Side-chain replacements in a minibinder against 5-formyltetrahydrofolate cyclo-ligase

The target is 5-formyltetrahydrofolate cyclo-ligase from Gammaproteobacteria.

Target sequence: MDTRQALRNQMRQQRRQLSQLQQQQAADKAAQRLINYCHEQSIKSIALYLSFDGELSTKTAIQRLWQQHINVCVPVIHPFSKHHLVFIEYTPTSAMQLNKFGIEEPVLECHKIVPKNELDVIVTPLVAFDRQGNRLGMGGGFYDRLLASDDAPTAIGYAHDVQRLESLPVASWDMPLPCIITPSHTYRF

Starting binder sequence: MEEEFEKASEKDREELHRLFDNFLEVMRKKGRNSPEAEKAWKEFKRRTKEIYKEVYGKEYNYFR

Co-folded model of the target and the binder:
């Protein structure tokens, strides 16, 4: 088992140990930091993943973004390429369905698909990051490919406090992010 | 999504990939509400439904 996968397993286990109350408190604190970030950066359009598997919940953040009249999009995997993301506008009235894997996602409609050059910021999930701003991603390469493109929007991380490590081994490093929000702090690098 | 068209030929999957990417490019260049983007989307949707029905004998219901 390589170092990257061992760290992913360890961090997922630590993340899963948070109680429902701890998850909600973390979600509330991080959502406020994200709203502050959006005001500071004049964000009008933002993409956020729909959290699962103990990830820092994005539900509170999305609700507050809607209240601020900020356009929210969610990523889904490209229908015919397992390595790319497309973004679908997500509103309180969006029609939802289960995909083939049982995961809820917005129904794919022409007027709901948003090109990435209309997004001001993408909230990127991550497994771990360190005090120098190095990070370990999810392993699928979706966000790394997205962020490598010429027209990539600004990306920020969104993570639990426990996902911050003293240092990440060099073999574990993925593409860095300029900003990572946790419940306790907004880290800029 | 790759599994939904697993039994389709490689040629058909490549066609659908090209049609969807063409739609994304048109949307980026002309705007997502443009007549050009709508036309590209309709062609992608039409071919997706045809290929799925041809391969599996049933309607593809991902699009609403």
């Amino acid at each position: 088992m390589d170092t990257r996968q061992a760290l992913r397993n360890q961090m997922r286990q630590q993340r899963r140990q948070l109680s429902q109350l701890q998850q909600q408190q973390a979600a509330d604190k991080a959502a406020q930091r994200l709203i502050n970030y959006c005001h500071e950066q004049s964000i009008k359009s933002i993409a956020l993943y729909l959290s699962f598997d103990g990830e820092l919940s994005t539900k509170t953040a999305i609700q507050r973004l809607w209240q601020q009249h900020i356009n929210v999009c969610v990523p889904v995997i490209h229908p015919f390429s397992k390595h790319h993301l497309v973004f679908i506008e997500y509103t309180p009235t969006s029609a939802m369905q289960l995909n083939k894997f049982g995961i809820e996602e917005p129904v794919l409609e022409c007027h709901k698909i948003v090109p990435k050059n209309e997004l001001d910021v993408i909230v990127t999930p991550l497994v771990a990051f360190d005090r120098q701003g190095n990070r370990l991603g999810m392993g699928g390469g979706f966000y790394d490919r997205l962020l490598a493109s010429d027209d990539a929007p600004t990306a920020i991380g969104y993570a639990h406090d426990v996902q911050r490590l003293e240092s990440l081994p060099v073999a574990s490093w993925d593409m860095p992010l300029p900003c990572i929000i946790t419940p306790s702090h907004t880290y800029r690098f | 999504m790759e599994e939904e068209f697993e039994k389709a030929s490689e040629k058909d999957r490549e066609e659908l990939h090209r049609l969807f990417d063409n739609f994304l490019e048109v949307m980026r260049k002309k705007g997502r509400n443009s007549p050009e983007a709508e036309k590209a989307w309709k062609e992608f949707k039409r071919r997706t439904k045809e290929i799925y029905k041809e391969v599996y004998g049933k309607e593809y219901n991902y699009f609403r």

All structures and outcomes described here are computed predictions, and none has been measured in an experiment.

The first mutant carries Phe44Leu, and the predicted effect is to strengthen binding. Position 44 lies in the binder's second helix, where both side chains rest against target Phe80. With leucine there, binder Phe20 trades target Ile113 for Phe80, and binder Glu4 forms a salt bridge with target Lys100. The smaller hydrophobic residue may let its neighbours settle better around the target's ring. This mutant becomes the current lead, on which further replacements are made.

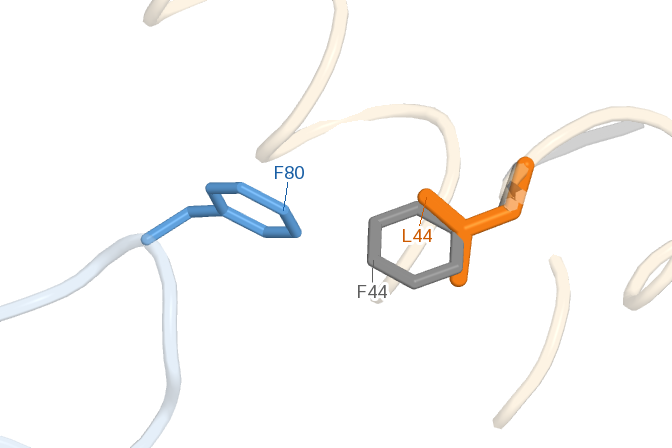
Phe44Leu beside target Phe80, with the old side chain in gray, the new one in orange and the target in blue. Throughout, dashed lines are the polar contacts of just the one model drawn; the text goes by what most predictions agree on, which may be fewer bonds.

After Glu6Gln, Arg32Gln and Leu44Gln, the binder is expected to show a large loss in affinity relative to the current lead. In its loops, position 6 gives up a salt bridge to target Lys82, and position 32 gives up those to target Glu89 and Glu118. The polar Gln44 also leaves target Phe80. Charge pairing and hydrophobic packing disappear together, so the loss cannot be assigned to one replacement.

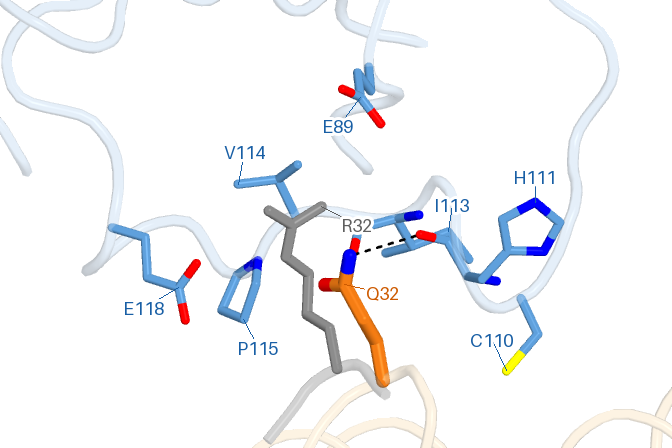
Arg32Gln among target residues including Glu89, His111 and Glu118.

The Glu2Leu mutant is predicted to bind about as strongly as the current lead and is not kept. Glu2, in the binder's N-terminal loop, has no stable partner, whereas leucine lies against target Lys82. The salt bridge from binder Glu4 to target Lys100 is lost, and the two changes may offset each other or simply matter little.

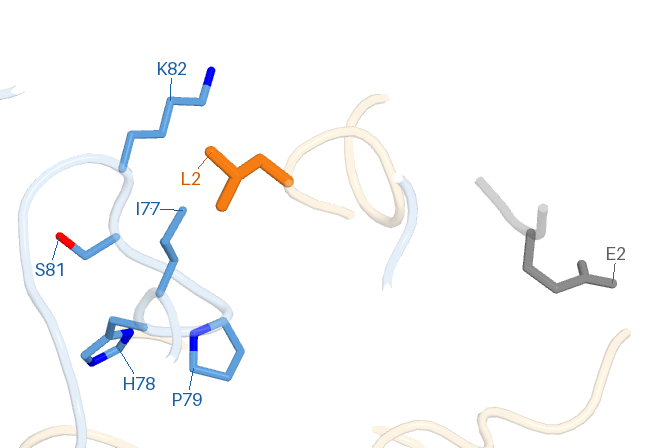
Glu2Leu, with the old binder laid onto the new pose, near target Pro79, Ser81 and Lys82.

After Ala37Lys and Glu38Asp, the computed affinity is about the same, and the lead stands. Both positions are in the binder's second helix. The longer Lys37 packs against target Cys110, which alanine only grazes, while position 38 stays at the margin of that cysteine. Binder Trp41 meanwhile loses contact with target Glu109.

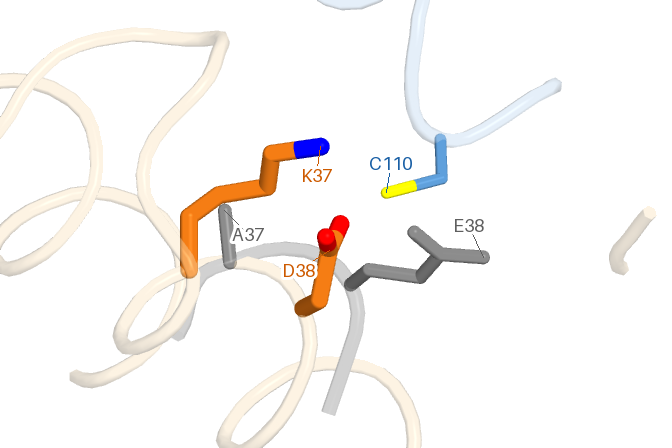
Ala37Lys and Glu38Asp beside target Cys110.

The pairing of His17Lys with Asn33Tyr is predicted to be a large improvement. In the binder's first helix, His17 only brushes target His78, Phe80 and Ser81, while the longer, flexible lysine settles against Ser81. At loop position 33, a hydrogen bond to target His111 is lost, but an aromatic ring now lies against that histidine. Binder Arg32 also adds packing against target Glu118. Either replacement could supply the gain, and both pass into the new lead.

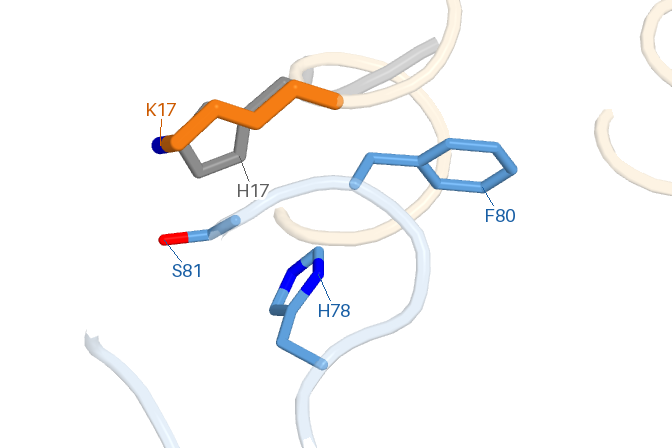
His17Lys beside target His78, Phe80 and Ser81.

The modelled effect of Glu4Lys, Phe20Trp and Leu24Phe is to weaken binding. Lysine at binder position 4 loses the salt bridge to target Lys100, as like charges would suggest. In the first helix, Trp20 keeps the phenylalanine's contacts, reaches target Leu108 and hydrogen bonds to target His78, while binder Asp21 loses its own bond to that histidine. Binder position 24 shifts from target Val86 to Ile113 and Pro115. The charge reversal, the added bulk or both may outweigh the new contacts.

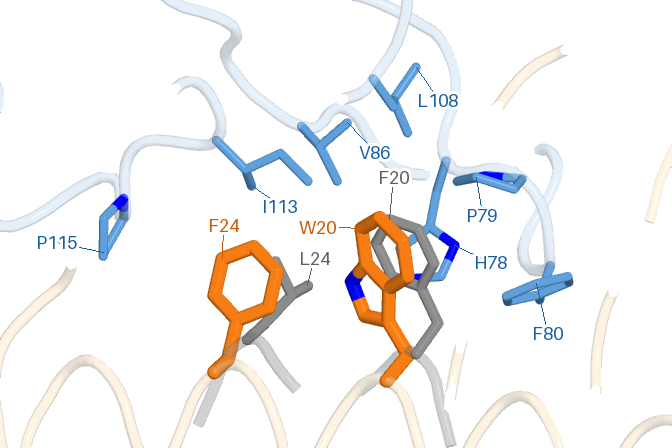
Phe20Trp and Leu24Phe among target residues including His78, Val86, Leu108 and Ile113.

With Val26Ile and Tyr60Leu, the binder is expected to lose affinity relative to the current lead. Neither position 26, in the first helix, nor position 60, in the C-terminal loop, has a lasting target contact before or after. The effect appears indirect, since binder Tyr62 loses its backbone hydrogen bond to target Gln97, binder Phe63 leaves target Pro79, and the salt bridge to target Lys100 opens. One of the original residues may help hold the binder in shape.

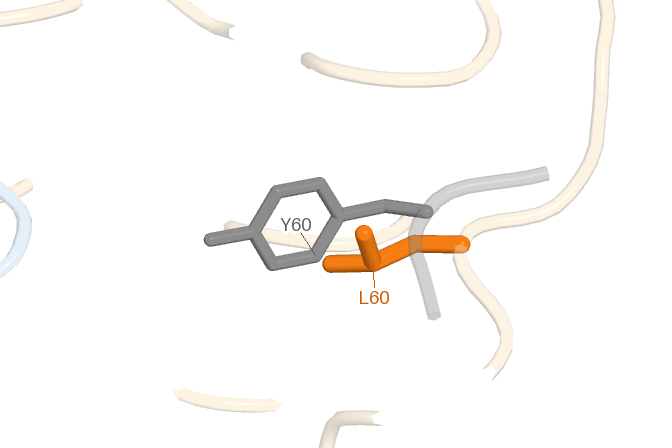
Tyr60Leu, with no target residue close enough to be drawn.

The mutant combining Glu2Gln, Asp21Thr and Arg32Asn is predicted to bind far less strongly. Binder Asn32 hydrogen bonds to the target backbone at Cys110, His111 and Ile113, but it is short and neutral and cannot replace arginine's salt bridges to target Glu89 and Glu118. Binder Thr21 drops the hydrogen bond to target His78, and binder Gln2 merely skims target Lys100. Extra backbone bonds apparently do not make up for the lost interactions of the charged side chains.

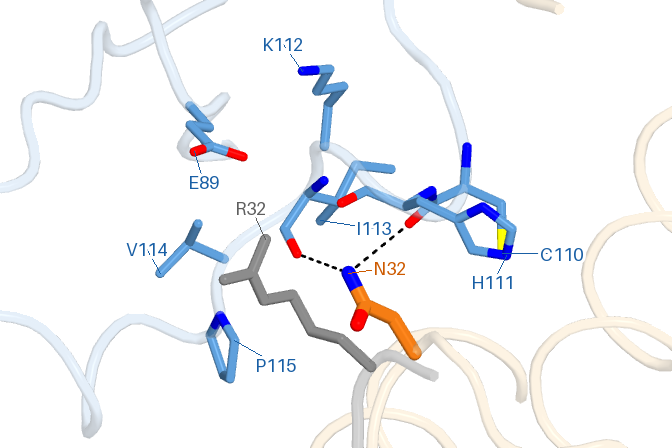
Arg32Asn among target residues including Glu89, Cys110, His111 and Ile113.

After Phe20Leu, Phe23Tyr and Glu38Ser, the computed affinity is far lower. In the lead, binder Phe20 covers target His78, Pro79, Phe80 and Val86, binder Phe23 meets target Cys110 and Ile113, and binder Glu38 hydrogen bonds to target His111. The mutant cannot be placed reliably on the target, so its contacts offer no explanation. Shrinking one hydrophobic anchor while adding a hydroxyl to another is a plausible cause.

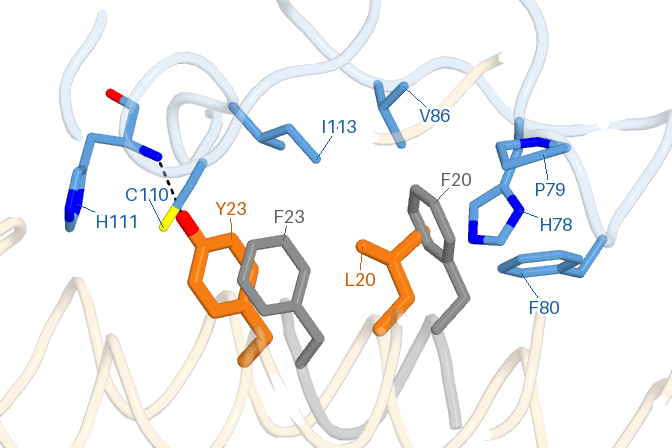
Phe20Leu and Phe23Tyr with target residues including Phe80, Val86, Cys110 and Ile113.

Glu2Leu, now tried on the lead that carries Lys17 and Tyr33, is predicted to be neutral and is again set aside. This time neither side chain at binder position 2 engages the target steadily. Binder Arg28 and Arg32 lose packing against target Asn117 and Glu118, respectively, at no evident cost.

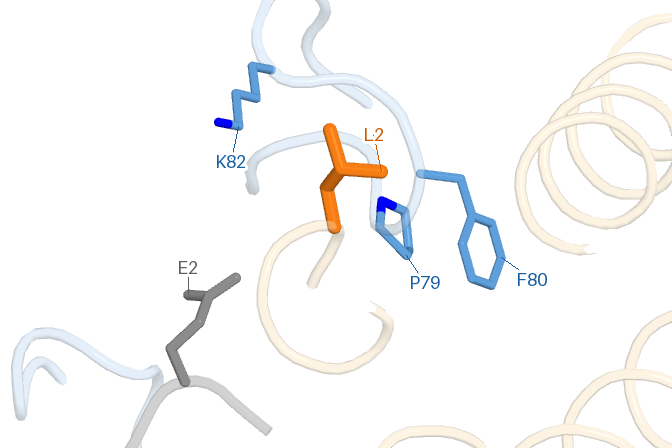
Glu2Leu, with the old binder laid onto the new pose, near target Pro79, Phe80 and Lys82.

Together, Met27Leu, Tyr33Arg and Leu44Phe are predicted to weaken binding. Each binder position keeps its partners: Leu27 in the first helix lies on target Ile113 and Pro115, Arg33 on target His111, and Phe44 on target Phe80, which the lead's leucine now only grazes. Elsewhere, binder Glu4 leaves target Lys100 and binder Lys17 leaves target Ser81. Restoring Phe44 undoes an earlier gain and may contribute, although it is not isolated here.

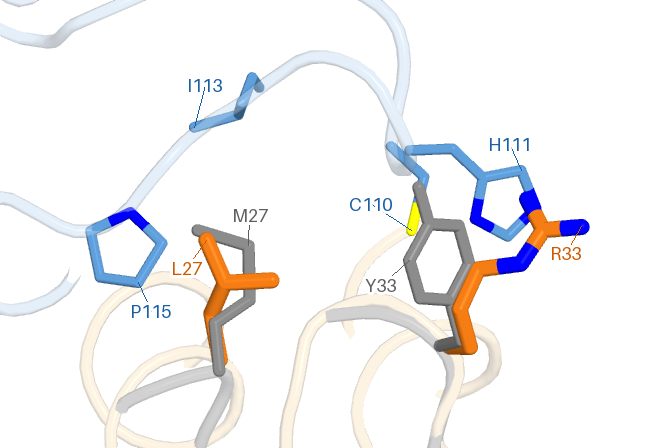
Met27Leu and Tyr33Arg beside target Cys110, His111, Ile113 and Pro115.

After Lys17Ser, the binder is expected to show lower affinity than the current lead. Serine loses the packing against target Ser81 and scarcely reaches target His78 and Phe80, with no other change in contacts. This single replacement indicates that the lysine contributes in its own right, probably through its reach toward this target loop, though its charge may also count.

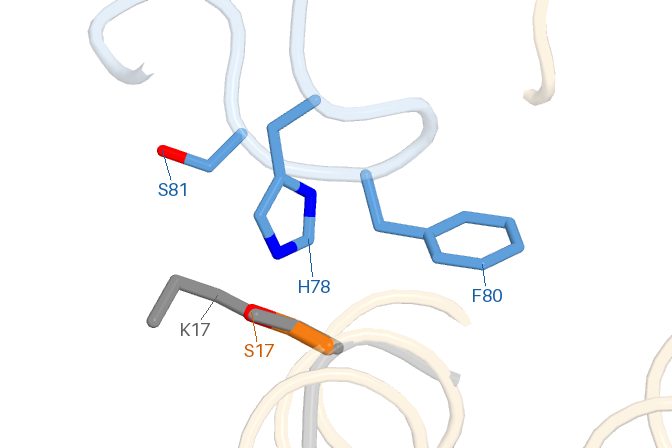
Lys17Ser beside target His78, Phe80 and Ser81.

The Glu38Thr mutant is modelled as binding about as strongly as the lead, which is retained. The shorter threonine gives up the hydrogen bond to target His111 and makes only glancing contact with it and with target Cys110. That bond therefore seems dispensable.

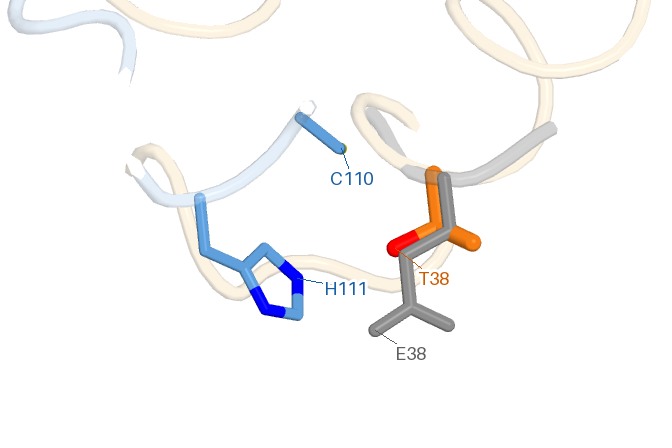
Glu38Thr beside target Cys110 and His111.

After Phe23Ala, the predicted affinity is far lower. The ring extends from the binder's first helix onto target Cys110 and Ile113, and a methyl group cannot span that distance. Binder Trp41 also loses target Leu108 and Glu109, and binder Glu38 its bond to target His111. Binder Phe20, Lys45 and Phe63 pick up contacts on the vacated patch without rescuing the design. Phe23 thus appears both to cover a hydrophobic surface and to organize the packing around it.

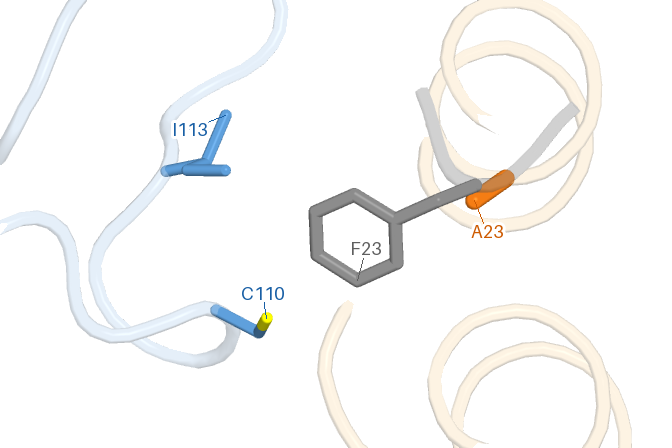
Phe23Ala beside target Cys110 and Ile113.

Tyr33Phe is expected to make little difference and is not adopted. Either ring at this binder loop position rests against target His111, which suggests that the tyrosine hydroxyl adds little.

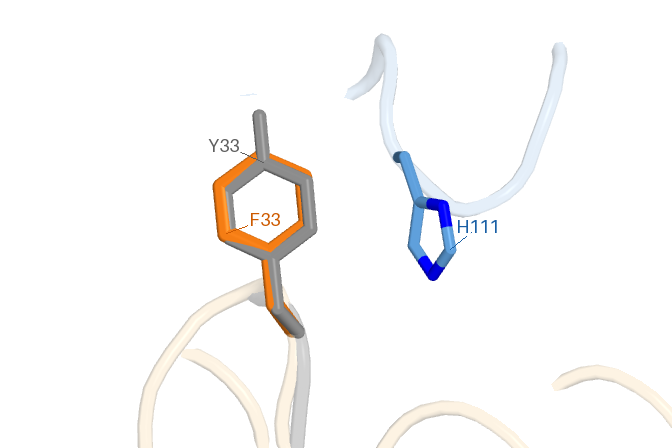
Tyr33Phe beside target His111.

The computed effect of Glu2Leu, Glu4Asp and Met27Thr is to strengthen binding. Binder Leu2 lightly touches target Asn99 and Lys100, and binder Asp4 preserves the salt bridge to Lys100 with a shorter side chain. Binder Thr27 keeps target Pro115 but releases Ile113. Binder Tyr62 gains packing against target Asn99 and Glu105, while binder Lys17 and Arg28 lose target Ser81 and Asn117. Since Glu2Leu alone is neutral, the gain may come from position 4, position 27 or the combination. All three replacements enter the new lead.

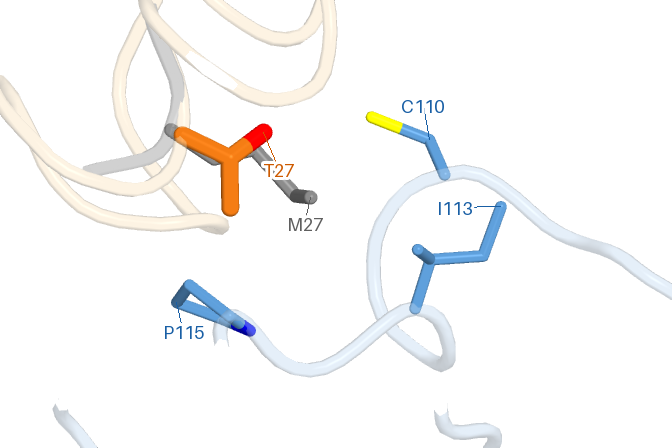
Met27Thr beside target Cys110, Ile113 and Pro115.

After Phe5Tyr, Arg32Gln and Phe63Leu, all in binder loops, a large loss in affinity is predicted relative to the current lead. The more polar Tyr5 leaves target Phe80, and the smaller Leu63 keeps target Phe80 and Leu108 but loses Pro79. Binder Gln32 retains the hydrogen bond to the backbone of target His111 and again lacks the salt bridges to target Glu89 and Glu118. Every mutant without Arg32 fares far worse, which implicates those bridges, although the arginine is never replaced alone.

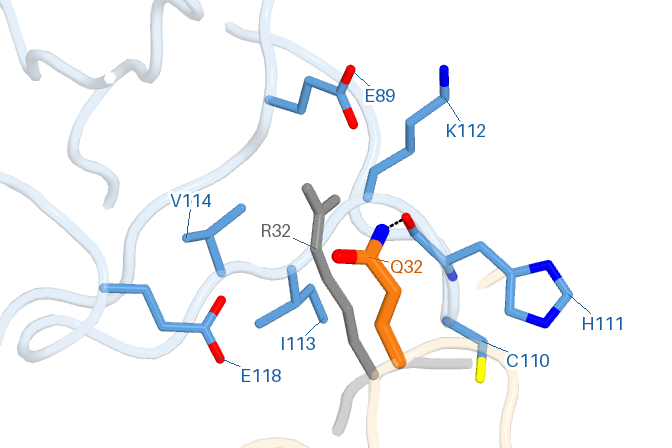
Arg32Gln with target residues including Glu89, His111, Val114 and Glu118.

The best design overall carries Glu2Leu, Glu4Asp, His17Lys, Met27Thr, Asn33Tyr and Phe44Leu. It is predicted to bind far better than the starting binder, and its interface is modelled with confidence.

Final binder sequence: MLEDFEKASEKDREELKRLFDNFLEVTRKKGRYSPEAEKAWKELKRRTKEIYKEVYGKEYNYFR

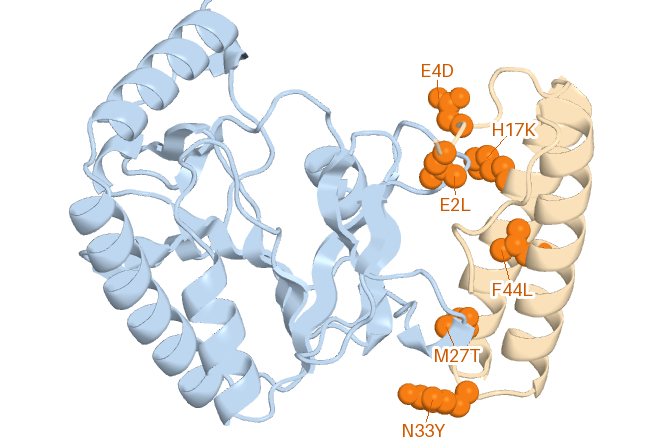
The whole final complex, with the target in pale blue, the binder in pale orange and the side chains that differ from the start as orange spheres.

The predictions favor a binder that covers two target loops with hydrophobic side chains. Around target His78 to Phe80, these are binder Phe5, Leu16, Phe20 and Phe63, with binder Leu24 on nearby target Val86. Along target Leu108 to Ile113, they are binder Trp41 and Phe23, the latter having the clearest individual support. Leucine is preferred to phenylalanine at binder position 44 and lysine to serine at 17, while tyrosine and phenylalanine serve equally at 33. The favored polar contacts join binder Arg32 to target Glu89 and Glu118, binder Asp21 to target His78, and acidic residues at binder positions 4 and 6 to target Lys100 and Lys82, although these positions are changed only in combinations. Binder Tyr62 and Arg64, never replaced, extend the interface to target Gln97, Glu105 and Glu109.

The predictions tolerate some variation at binder positions 2, 37 and 38, and accept a smaller residue, threonine, at 27. They argue against truncating Phe23 or Lys17 and, less directly, against removing the charge of Arg32, reversing the charge at position 4, resizing Phe20, or adding polar groups at positions 5, 23 and 44, which face hydrophobic parts of the target.